# Reworking a nanobody against a bacterial methyltransferase

The surface covered here is a patch where helices meet loops on a class I SAM-dependent methyltransferase from Flavobacteriaceae. It mixes greasy spots with polar and charged ones. The binder is a nanobody, which reaches its target mainly through three variable loops. The target sequence may be only one domain of the full protein. Nothing was tested at the bench: the structures and the changes in binding both came from a prediction model.

Target sequence: MKTNWNKHIDELSKQMLPPSATLQWVLNYFEKTEQKADYAIDLGCGSGVDTFAMLSAGLQVLAIDKEISAIKHIKQKIEQTPFKTQLELLDKSFEEVKLPNCKLLNASFSLPFCKPTHFKGFWSEIVSAIKPNGWFSGHFFGKEDGWYPNNEITFLSTAEIRALFSDFEIKVFEEVNKVGKTINNKEKQWHVYHVVAQKKETK

Starting binder, the first reference: QVQLVESGGGLVQAGGSLRLSCAASGSISRFLAMGWYRQAPGKQRELVAAIASRRKTKYADSVKGRFTLSRDNAKNTVYLQMNSLKPEDTAVYYCNVFYFDNYWGQGTQVTVSS

In silico complex, binder last:
Amino acid sequence: MKTNWNKHIDELSKQMLPPSATLQWVLNYFEKTEQKADYAIDLGCGSGVDTFAMLSAGLQVLAIDKEISAIKHIKQKIEQTPFKTQLELLDKSFEEVKLPNCKLLNASFSLPFCKPTHFKGFWSEIVSAIKPNGWFSGHFFGKEDGWYPNNEITFLSTAEIRALFSDFEIKVFEEVNKVGKTINNKEKQWHVYHVVAQKKETK
Amino acid sequence: QVQLVESGGGLVQAGGSLRLSCAASGSISRFLAMGWYRQAPGKQRELVAAIASRRKTKYADSVKGRFTLSRDNAKNTVYLQMNSLKPEDTAVYYCNVFYFDNYWGQGTQVTVSS
């Protein structure tokens, strides 16, 4: 049984946690500039905190997570909301998923768990899926993270992350390097990059 | 932690009107959705009207054109204006907000007599 992850999902869904600050930055921008409702992807959607924020902002959302328990929790909670019909759920891994074109791709604390051997190809798919002038919001782990080294987790340097965004204008690039708690209530060094970026127009 | 207080229900003749109010204990701008559901005896709770962010209000087909949802952010209050009431509208009406889970008021009875 996947008890720790399932327990973590249950606990998060019972709390009044805010959406990721990177996602909120983009949603606030959409509101201020009166952007039309469009299509978004929530990659590694977990308990659905970010998914629900995107739905409330009027977006059509494809929410993707490999954990079926996460998908079931979101399905249960969305049932009695006015935005149920805006949501599509997909229980696929990064290796399995095909990404449709989107205005926004949100990947909060999910991309580091893409295996390093798959990451470059998958990132290319992400870049291709994001429409010109479309947005990325999300997180990456740096090489001072307490889990480094680990061949199941993708860790990147500052230079490597900036290179990922060569086709983008970076709006937020914040590095956090602090001791904090894991889901198992143990402490480790968290080395996390917070990124918001807009894909350049094709020209 | 979220408190919702409904008012405005009661007994009314068919064809009449009622206005429901729901006051929230916190800023309603933080909620992802808000509106009204209803539950008649022996039936499941069903959506009546709800609004998500600044999008169009969603209404159940059975109440379109008769009910109007509005809100006052300054008063942290949501209103449901119910016109041309029918006996089939008889139910307990619940105020609802959604912020990563659903929160419900205590319910207010609406009874429409022939």

Residues are numbered sequentially along each chain, not by an antibody scheme. On the target, the helical part of the patch includes Leu27, Asn28, Glu31, Phe52, Ala53, Ser56 and Ala57. The loops add Met16 and the stretch from Gln80 to Phe83. Lys77 brings a positive charge.

## 1. Phenylalanine 98 to asparagine

Phe98 sits in the binder's third loop. The model could not place the starting binder on the target with confidence, so there were no trustworthy contacts to assign to it. The swap put a small polar side chain where a large aromatic one had been.

The mutant was less likely to bind, by the model, and the starting design remained the reference. Its placement was uncertain too, so the contacts cannot explain the drop.

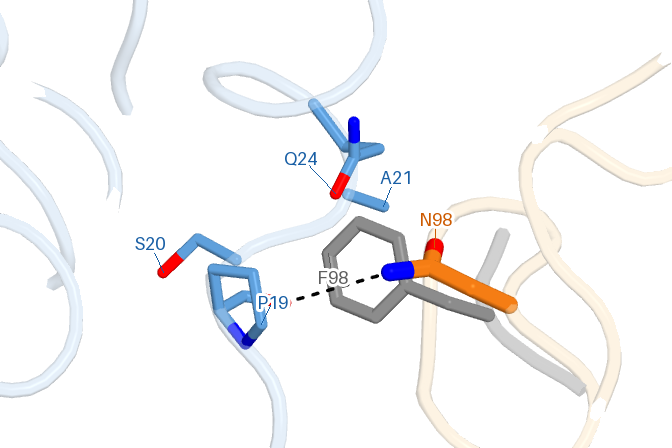
Phenylalanine 98 to asparagine, with the old side chain in gray, the new one in orange and the target's Pro19, Ser20, Ala21 and Gln24 in blue. Dashes in these pictures mark polar contacts in a single prediction; the text counts only contacts that most of the models share.

## 2. Alanine 52 to leucine

Residue 52 lies in the second loop. With the reference still lacking a reliable pose, nothing firm could be said about what Ala52 touched. Leucine is also nonpolar, but considerably larger.

Computed binding went up by a large margin, and this mutant became the reference. It also had a pose that could be read: Leu52 rested against the target's Pro82 and Phe83. The likely reason is that leucine offers these nonpolar residues more greasy surface than alanine can.

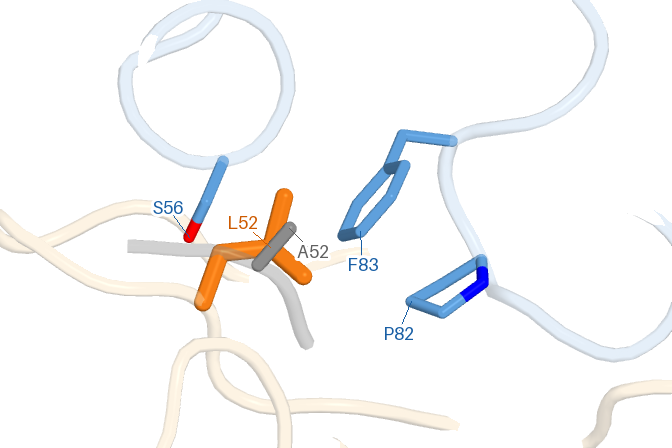
Alanine 52 to leucine, beside the target's Ser56, Pro82 and Phe83.

## 3. Tyrosine 99 to arginine and phenylalanine 100 to lysine

Both positions are in the third loop. In the reference, Tyr99 leaned on the target's Met16, while Phe100 packed against Val49 and Phe52. The two swaps exchanged aromatic rings for long, positively charged side chains.

Predicted binding was essentially unchanged, so the reference stayed. Arg99 kept the contact with Met16. Lys100 gave up the greasy contacts, and its side chain instead hydrogen-bonded to the target's backbone at Lys14 and Gln15. Elsewhere, the binder's Asn102 lost a hydrogen bond to the backbone of Gln80. Gains and losses may have roughly cancelled, but the pair does not show what either swap did alone.

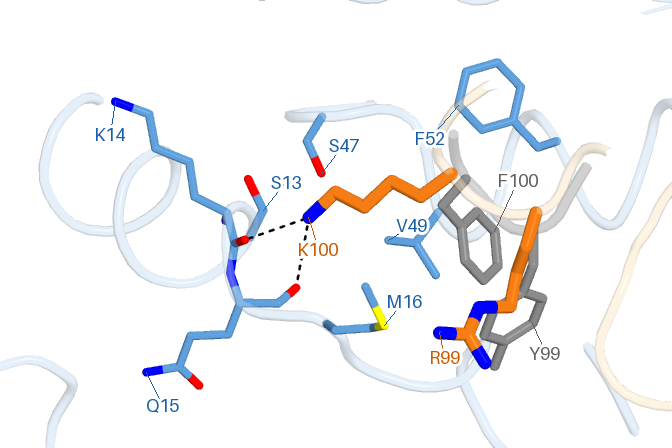
Tyrosine 99 to arginine and phenylalanine 100 to lysine, near the target's Lys14, Gln15, Met16, Val49 and Phe52.

## 4. Phenylalanine 98 to glycine

Now that the reference had a clear pose, Phe98 could be seen at work: its ring packed against the target's Phe52, Thr81 and Phe83. Glycine would take away the whole side chain.

The mutant was predicted to bind far worse, and the reference was kept. No reliable pose remained. Glycine has nothing with which to replace the ring's broad nonpolar surface, which probably accounts for much of the loss.

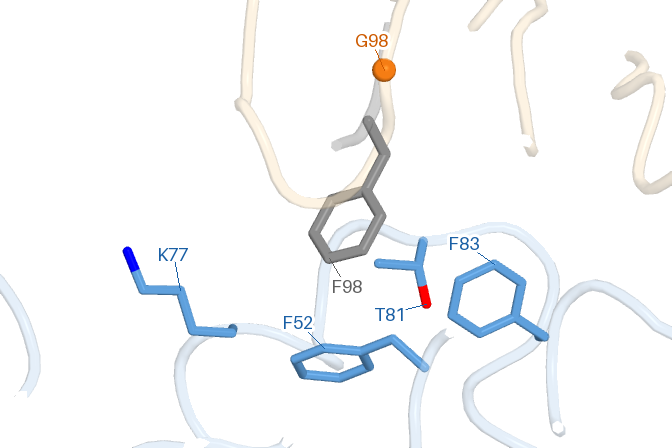
Phenylalanine 98 to glycine, with the target's Phe52, Lys77, Thr81 and Phe83.

## 5. Leucine 32 to glycine

Leu32, in the first loop, packed on the target's Phe52, Ala53 and Ser56. Its backbone also hydrogen-bonded to Ser56. Glycine keeps a backbone but has no side chain to pack.

Predicted binding was sharply reduced, and the reference did not change. The model no longer gave a dependable placement, so the fate of the backbone bond is unknown. The missing greasy side chain is the plainest explanation.

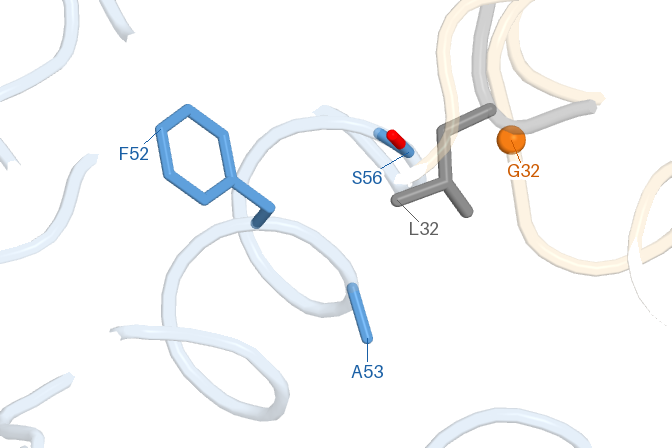
Leucine 32 to glycine, facing the target's Phe52, Ala53 and Ser56.

## 6. Asparagine 102 to arginine

Near the end of the third loop, the side chain of Asn102 hydrogen-bonded to the target's backbone at Gln80 and packed against that same residue. Arginine can also form hydrogen bonds, but it is much longer and carries a positive charge.

By the model, this mutant was far less likely to bind; the reference stood. Its pose could not be trusted, so no new contacts can be described. Arginine's size and charge may simply not suit a spot that held a compact, neutral side chain.

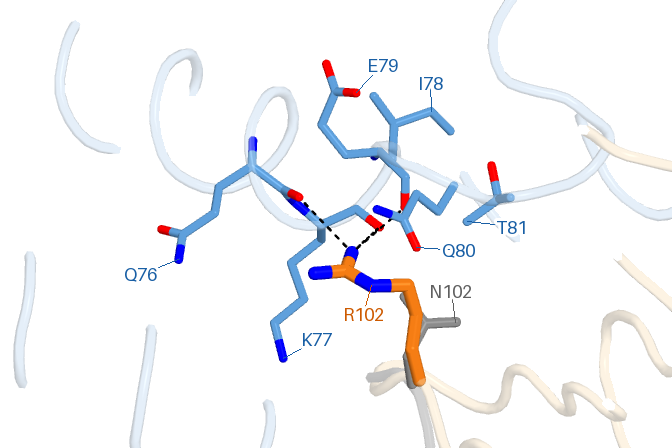
Asparagine 102 to arginine, around the target's Lys77, Glu79, Gln80 and Thr81.

## 7. Tyrosine 99 to leucine

Tyr99 was still in the reference, packed on the target's Met16. This swap removed the aromatic ring and its hydroxyl group, leaving a smaller, wholly nonpolar side chain.

Computed binding improved, and the mutant became the new reference. Leu99 touched Met16 just as tyrosine had. Other binder residues gained contacts: Leu52 with the target's Ser56, Arg54 with Asn28, and the backbone of Phe100 through a hydrogen bond to Lys77. Leucine may suit greasy Met16 a little better, though the direct contact looks much the same and the gains lie elsewhere.

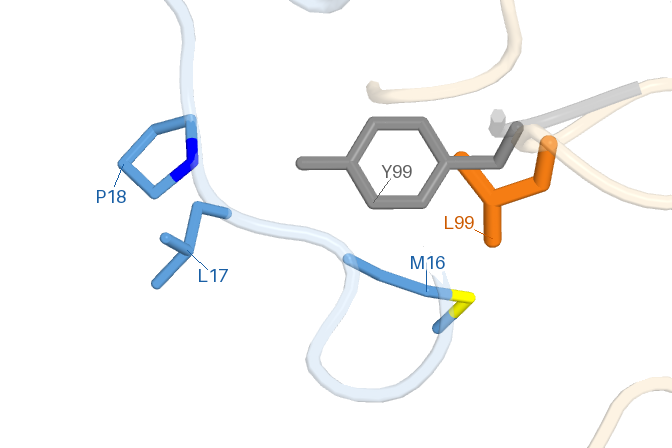
Tyrosine 99 to leucine, beside the target's Met16, Leu17 and Pro18.

## 8. Arginine 54 to alanine and phenylalanine 100 to glycine

Arg54, in the second loop, was busy: it packed on the target's Leu27, Asn28, Glu31 and Ala57, hydrogen-bonded to Asn28 and formed a salt bridge with Glu31. Phe100 packed on Ser13, Val49 and Phe52, with its backbone bonded to Lys77. Both swaps cut the side chain back severely.

Even so, predicted binding held steady, and the reference was retained. Ala54 kept a touch on Ala57 and formed a backbone-to-backbone hydrogen bond with Ser56. Gly100 made only slight contact with Phe52 and Lys77, and the binder's Lys56 lost its contact with Ala57. The contacts do not explain why so much could go at so little cost.

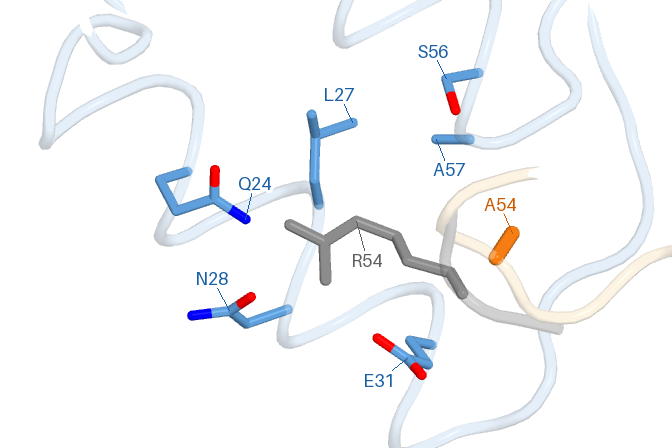
Arginine 54 to alanine and phenylalanine 100 to glycine, with the target's Leu27, Asn28, Glu31, Ser56 and Ala57.

## 9. Leucine 32 to serine and phenylalanine 100 to leucine

Leu32 packed on the target's Phe52 and Ser56, with its backbone hydrogen-bonded to Ser56. Phe100 held the contacts described in the previous trial. One swap made position 32 small and polar; the other kept position 100 greasy but removed its ring.

The mutant was much less likely to bind, by the model, and did not replace the reference. No confident placement survived. Serine is a poor stand-in for leucine against Phe52, and the earlier glycine swap had already shown position 32 to be sensitive. How much the change at 100 added remains open.

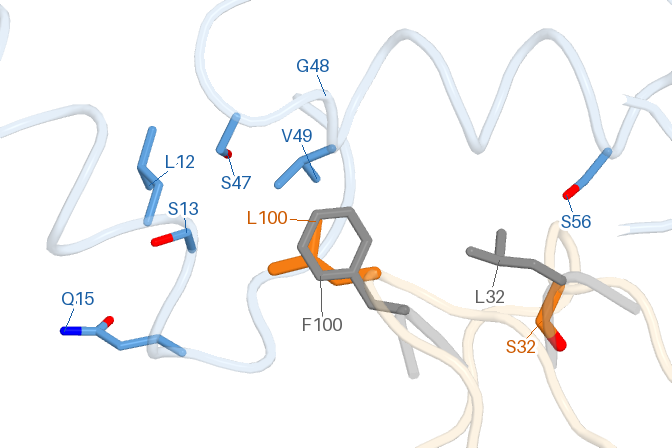
Leucine 32 to serine and phenylalanine 100 to leucine, near the target's Ser13, Val49 and Ser56.

## 10. Isoleucine 28 to threonine

Ile28 belongs to the first loop but had no lasting contact with the target. Threonine is similar in size and more polar.

Predicted binding fell heavily, leaving the reference in place. Thr28 did not touch the target either. Around it, Leu32 gained a contact with the target's Ala53, while Arg54 stopped packing on Asn28 and Lys56 on Ala57. These small shifts do not account for so large a drop; any effect of the swap was presumably indirect.

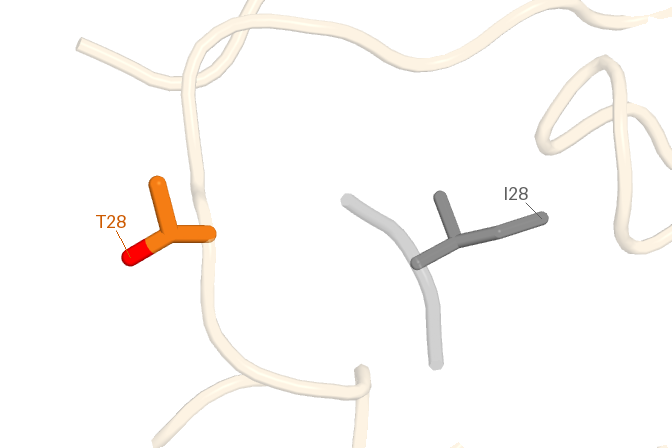
Isoleucine 28 to threonine, at a position with no target residue close enough to be drawn.

## 11. Leucine 52 to isoleucine and leucine 99 to tyrosine

Leu52 packed on the target's Ser56, Pro82 and Phe83, and Leu99 on Met16. The first swap changed only the branching of a greasy side chain. The second restored the starting residue.

Computed binding went down steeply, and the reference held. Ile52 still met Pro82 and Phe83, and its backbone bonded to Ser56. Tyr99 touched Met16 and Leu17, and its side chain hydrogen-bonded to the backbone of Leu17. Leu32 and Ala33 gained contacts with the target's Ala53 and Phe83, but Arg54 let go of Asn28 and Lys56 of Ala57. Some loss fits the earlier gain from tyrosine to leucine at 99; the contacts do not show why it was so large, or what isoleucine contributed.

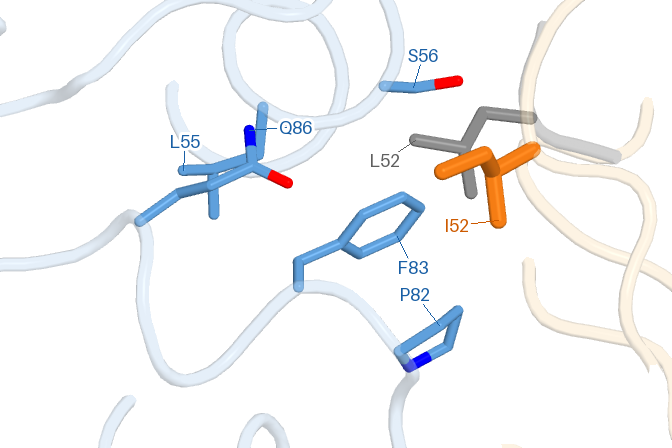
Leucine 52 to isoleucine, by the target's Ser56, Pro82, Phe83 and Gln86.

## 12. Arginine 30 to asparagine and lysine 56 to isoleucine

Arg30, in the first loop, had no steady contact with the target. Lys56, in the second, packed on Ala57. Together the swaps removed two positive charges from the binder.

This mutant was predicted to bind better and became the reference. Asn30 still touched nothing on the target, and Ile56 took over the contact with Ala57, while Arg54 lost its packing on Asn28. A nonpolar side chain is a natural partner for alanine, so isoleucine may have helped, but the two swaps were never separated.

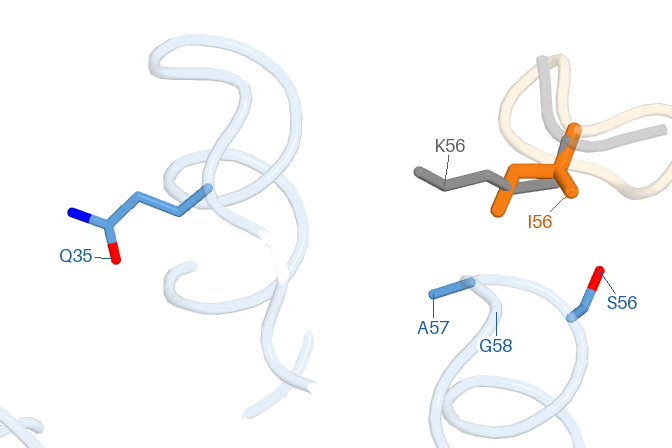
Lysine 56 to isoleucine, near the target's Gln35, Ser56, Ala57 and Gly58.

## 13. Asparagine 102 to glycine

In the reference, the side chain of Asn102 still hydrogen-bonded to the backbone of the target's Gln80. Glycine would leave no side chain there.

The model put binding far lower, and the reference was unchanged. Gly102 had no steady contact with the target. Leu32 also lost its packing on Phe52, and Leu52 its packing on Pro82. The likeliest cause is the lost hydrogen bond, which glycine cannot replace.

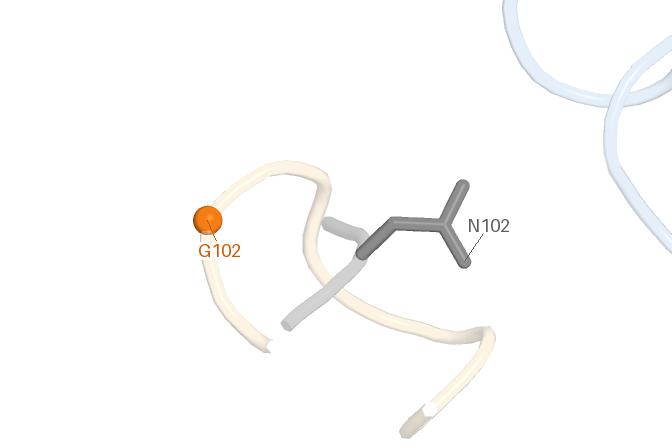
Asparagine 102 to glycine, with no target residue close enough to be drawn.

## 14. Serine 53 to leucine

Ser53, in the second loop, bonded to the target's Ser56 through both its backbone and its side chain. Leucine is larger and cannot hydrogen-bond through its side chain.

Predicted binding was reduced, though not drastically, and the reference remained. Leu53 kept backbone bonding to Ser56 and packed against it. Arg54 turned to the target's backbone at Gln35 and Ala57, giving up Leu27, Asn28 and its salt bridge with Glu31, while Phe100 gained Met16. A greasy side chain beside a polar serine seems a poor exchange for a hydrogen bond.

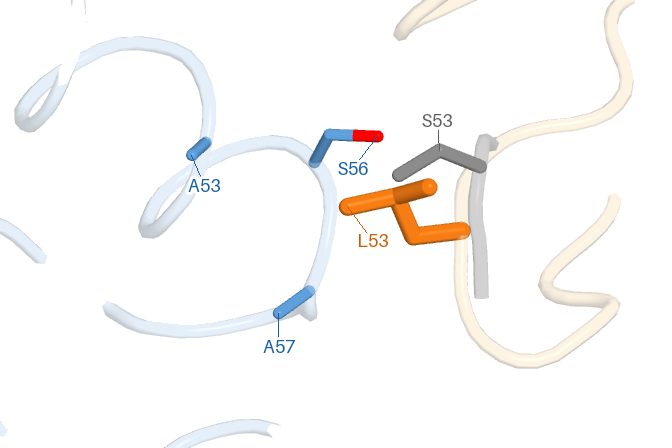
Serine 53 to leucine, with the target's Ala53, Ser56 and Ala57.

## 15. Leucine 52 to alanine

Leu52 packed on the target's Ser56, Pro82 and Phe83. This swap put back the starting residue, now amid the changes carried forward since.

The mutant was predicted to bind much worse, so leucine stayed in the reference. Ala52 still reached Ser56 and Phe83 but not Pro82. Ala33 gained Phe83 and Ile56 gained Gly58, yet Leu32 lost its packing and backbone bond on Ser56, and Ser53 lost its backbone bond there. Alanine's smaller greasy surface is the probable cause, in keeping with the earlier swap in the other direction.

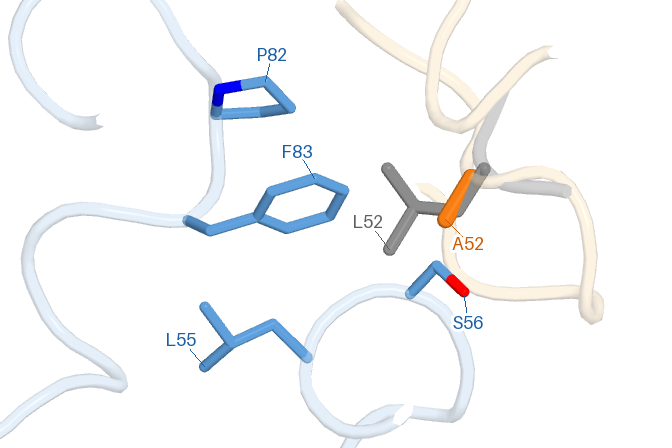
Leucine 52 to alanine, beside the target's Leu55, Ser56, Pro82 and Phe83.

## 16. Leucine 99 to phenylalanine and aspartate 101 to proline

Leu99 made only light contact with the target's Met16, while Asp101 formed a salt bridge with Lys77. The swaps enlarged the first side chain and removed the charge from the second.

Binding was computed to be far weaker, and the reference stood. The whole pose shifted: Phe99 packed on Leu17, Pro18 and Pro19, and Pro101 on Ser13 and Met16. Phe31 gained Gln24, Leu27 and Asn28, but Leu32 lost Phe52 and Ser56. Proline cannot form the salt bridge with Lys77, which may be part of the reason, though the paired swaps leave the blame undivided.

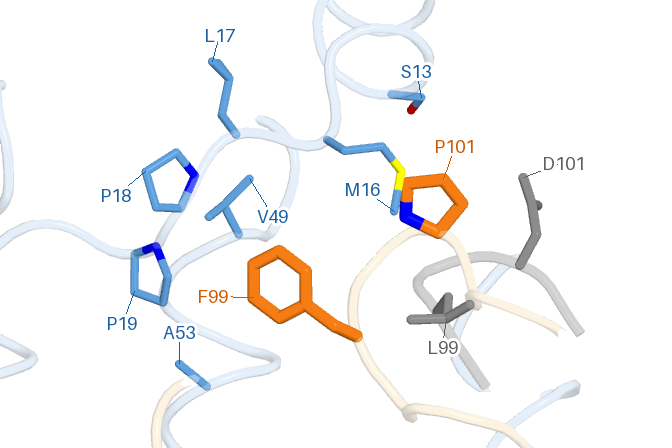
Leucine 99 to phenylalanine and aspartate 101 to proline, near the target's Ser13, Met16, Leu17, Pro18 and Pro19.

## The best design, and what this target wants

The best design overall was the mutant with asparagine 30 and isoleucine 56, which also carried leucine 52 and leucine 99. It was predicted to bind far better than the starting binder.

Final binder: QVQLVESGGGLVQAGGSLRLSCAASGSISNFLAMGWYRQAPGKQRELVAAILSRRITKYADSVKGRFTLSRDNAKNTVYLQMNSLKPEDTAVYYCNVFLFDNYWGQGTQVTVSS

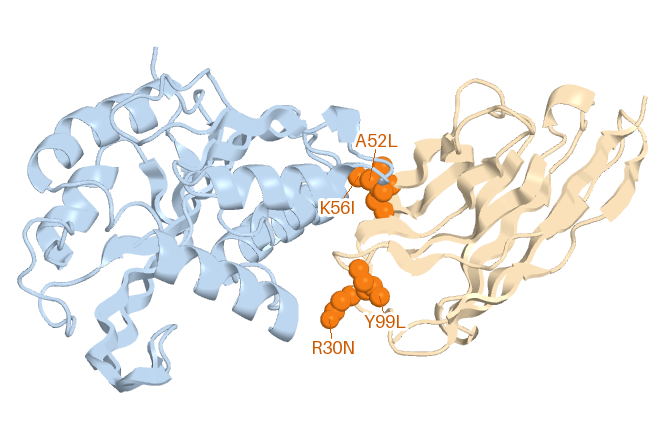
The whole final complex, with the target in pale blue, the binder in pale orange and the side chains that differ from the start as orange spheres.

The predictions favored a greasy core with a few well-placed polar contacts. Position 52 wanted leucine against the target's Pro82 and Phe83; alanine was too small, and isoleucine appeared only in a failed pair. Position 32 wanted a sizeable nonpolar side chain facing Phe52, and position 98 an aromatic ring between Phe52, Thr81 and Phe83. Cutting either back to glycine was costly.

Asparagine 102 was best left alone, since its side chain held the backbone of Gln80 and neither arginine nor glycine could stand in. Serine 53 suited the target's Ser56 better than leucine did. Aspartate 101 is worth keeping opposite Lys77, although its loss was tested only alongside another swap.

Leucine was the best residue tried at 99, near Met16. Isoleucine at 56, against Ala57, is a reasonable choice whose benefit was never isolated from that of asparagine 30. Positions 54 and 100 looked more forgiving, again only from paired swaps. Isoleucine 28 deserves caution: it touched nothing on the target, yet changing it was predicted to hurt badly.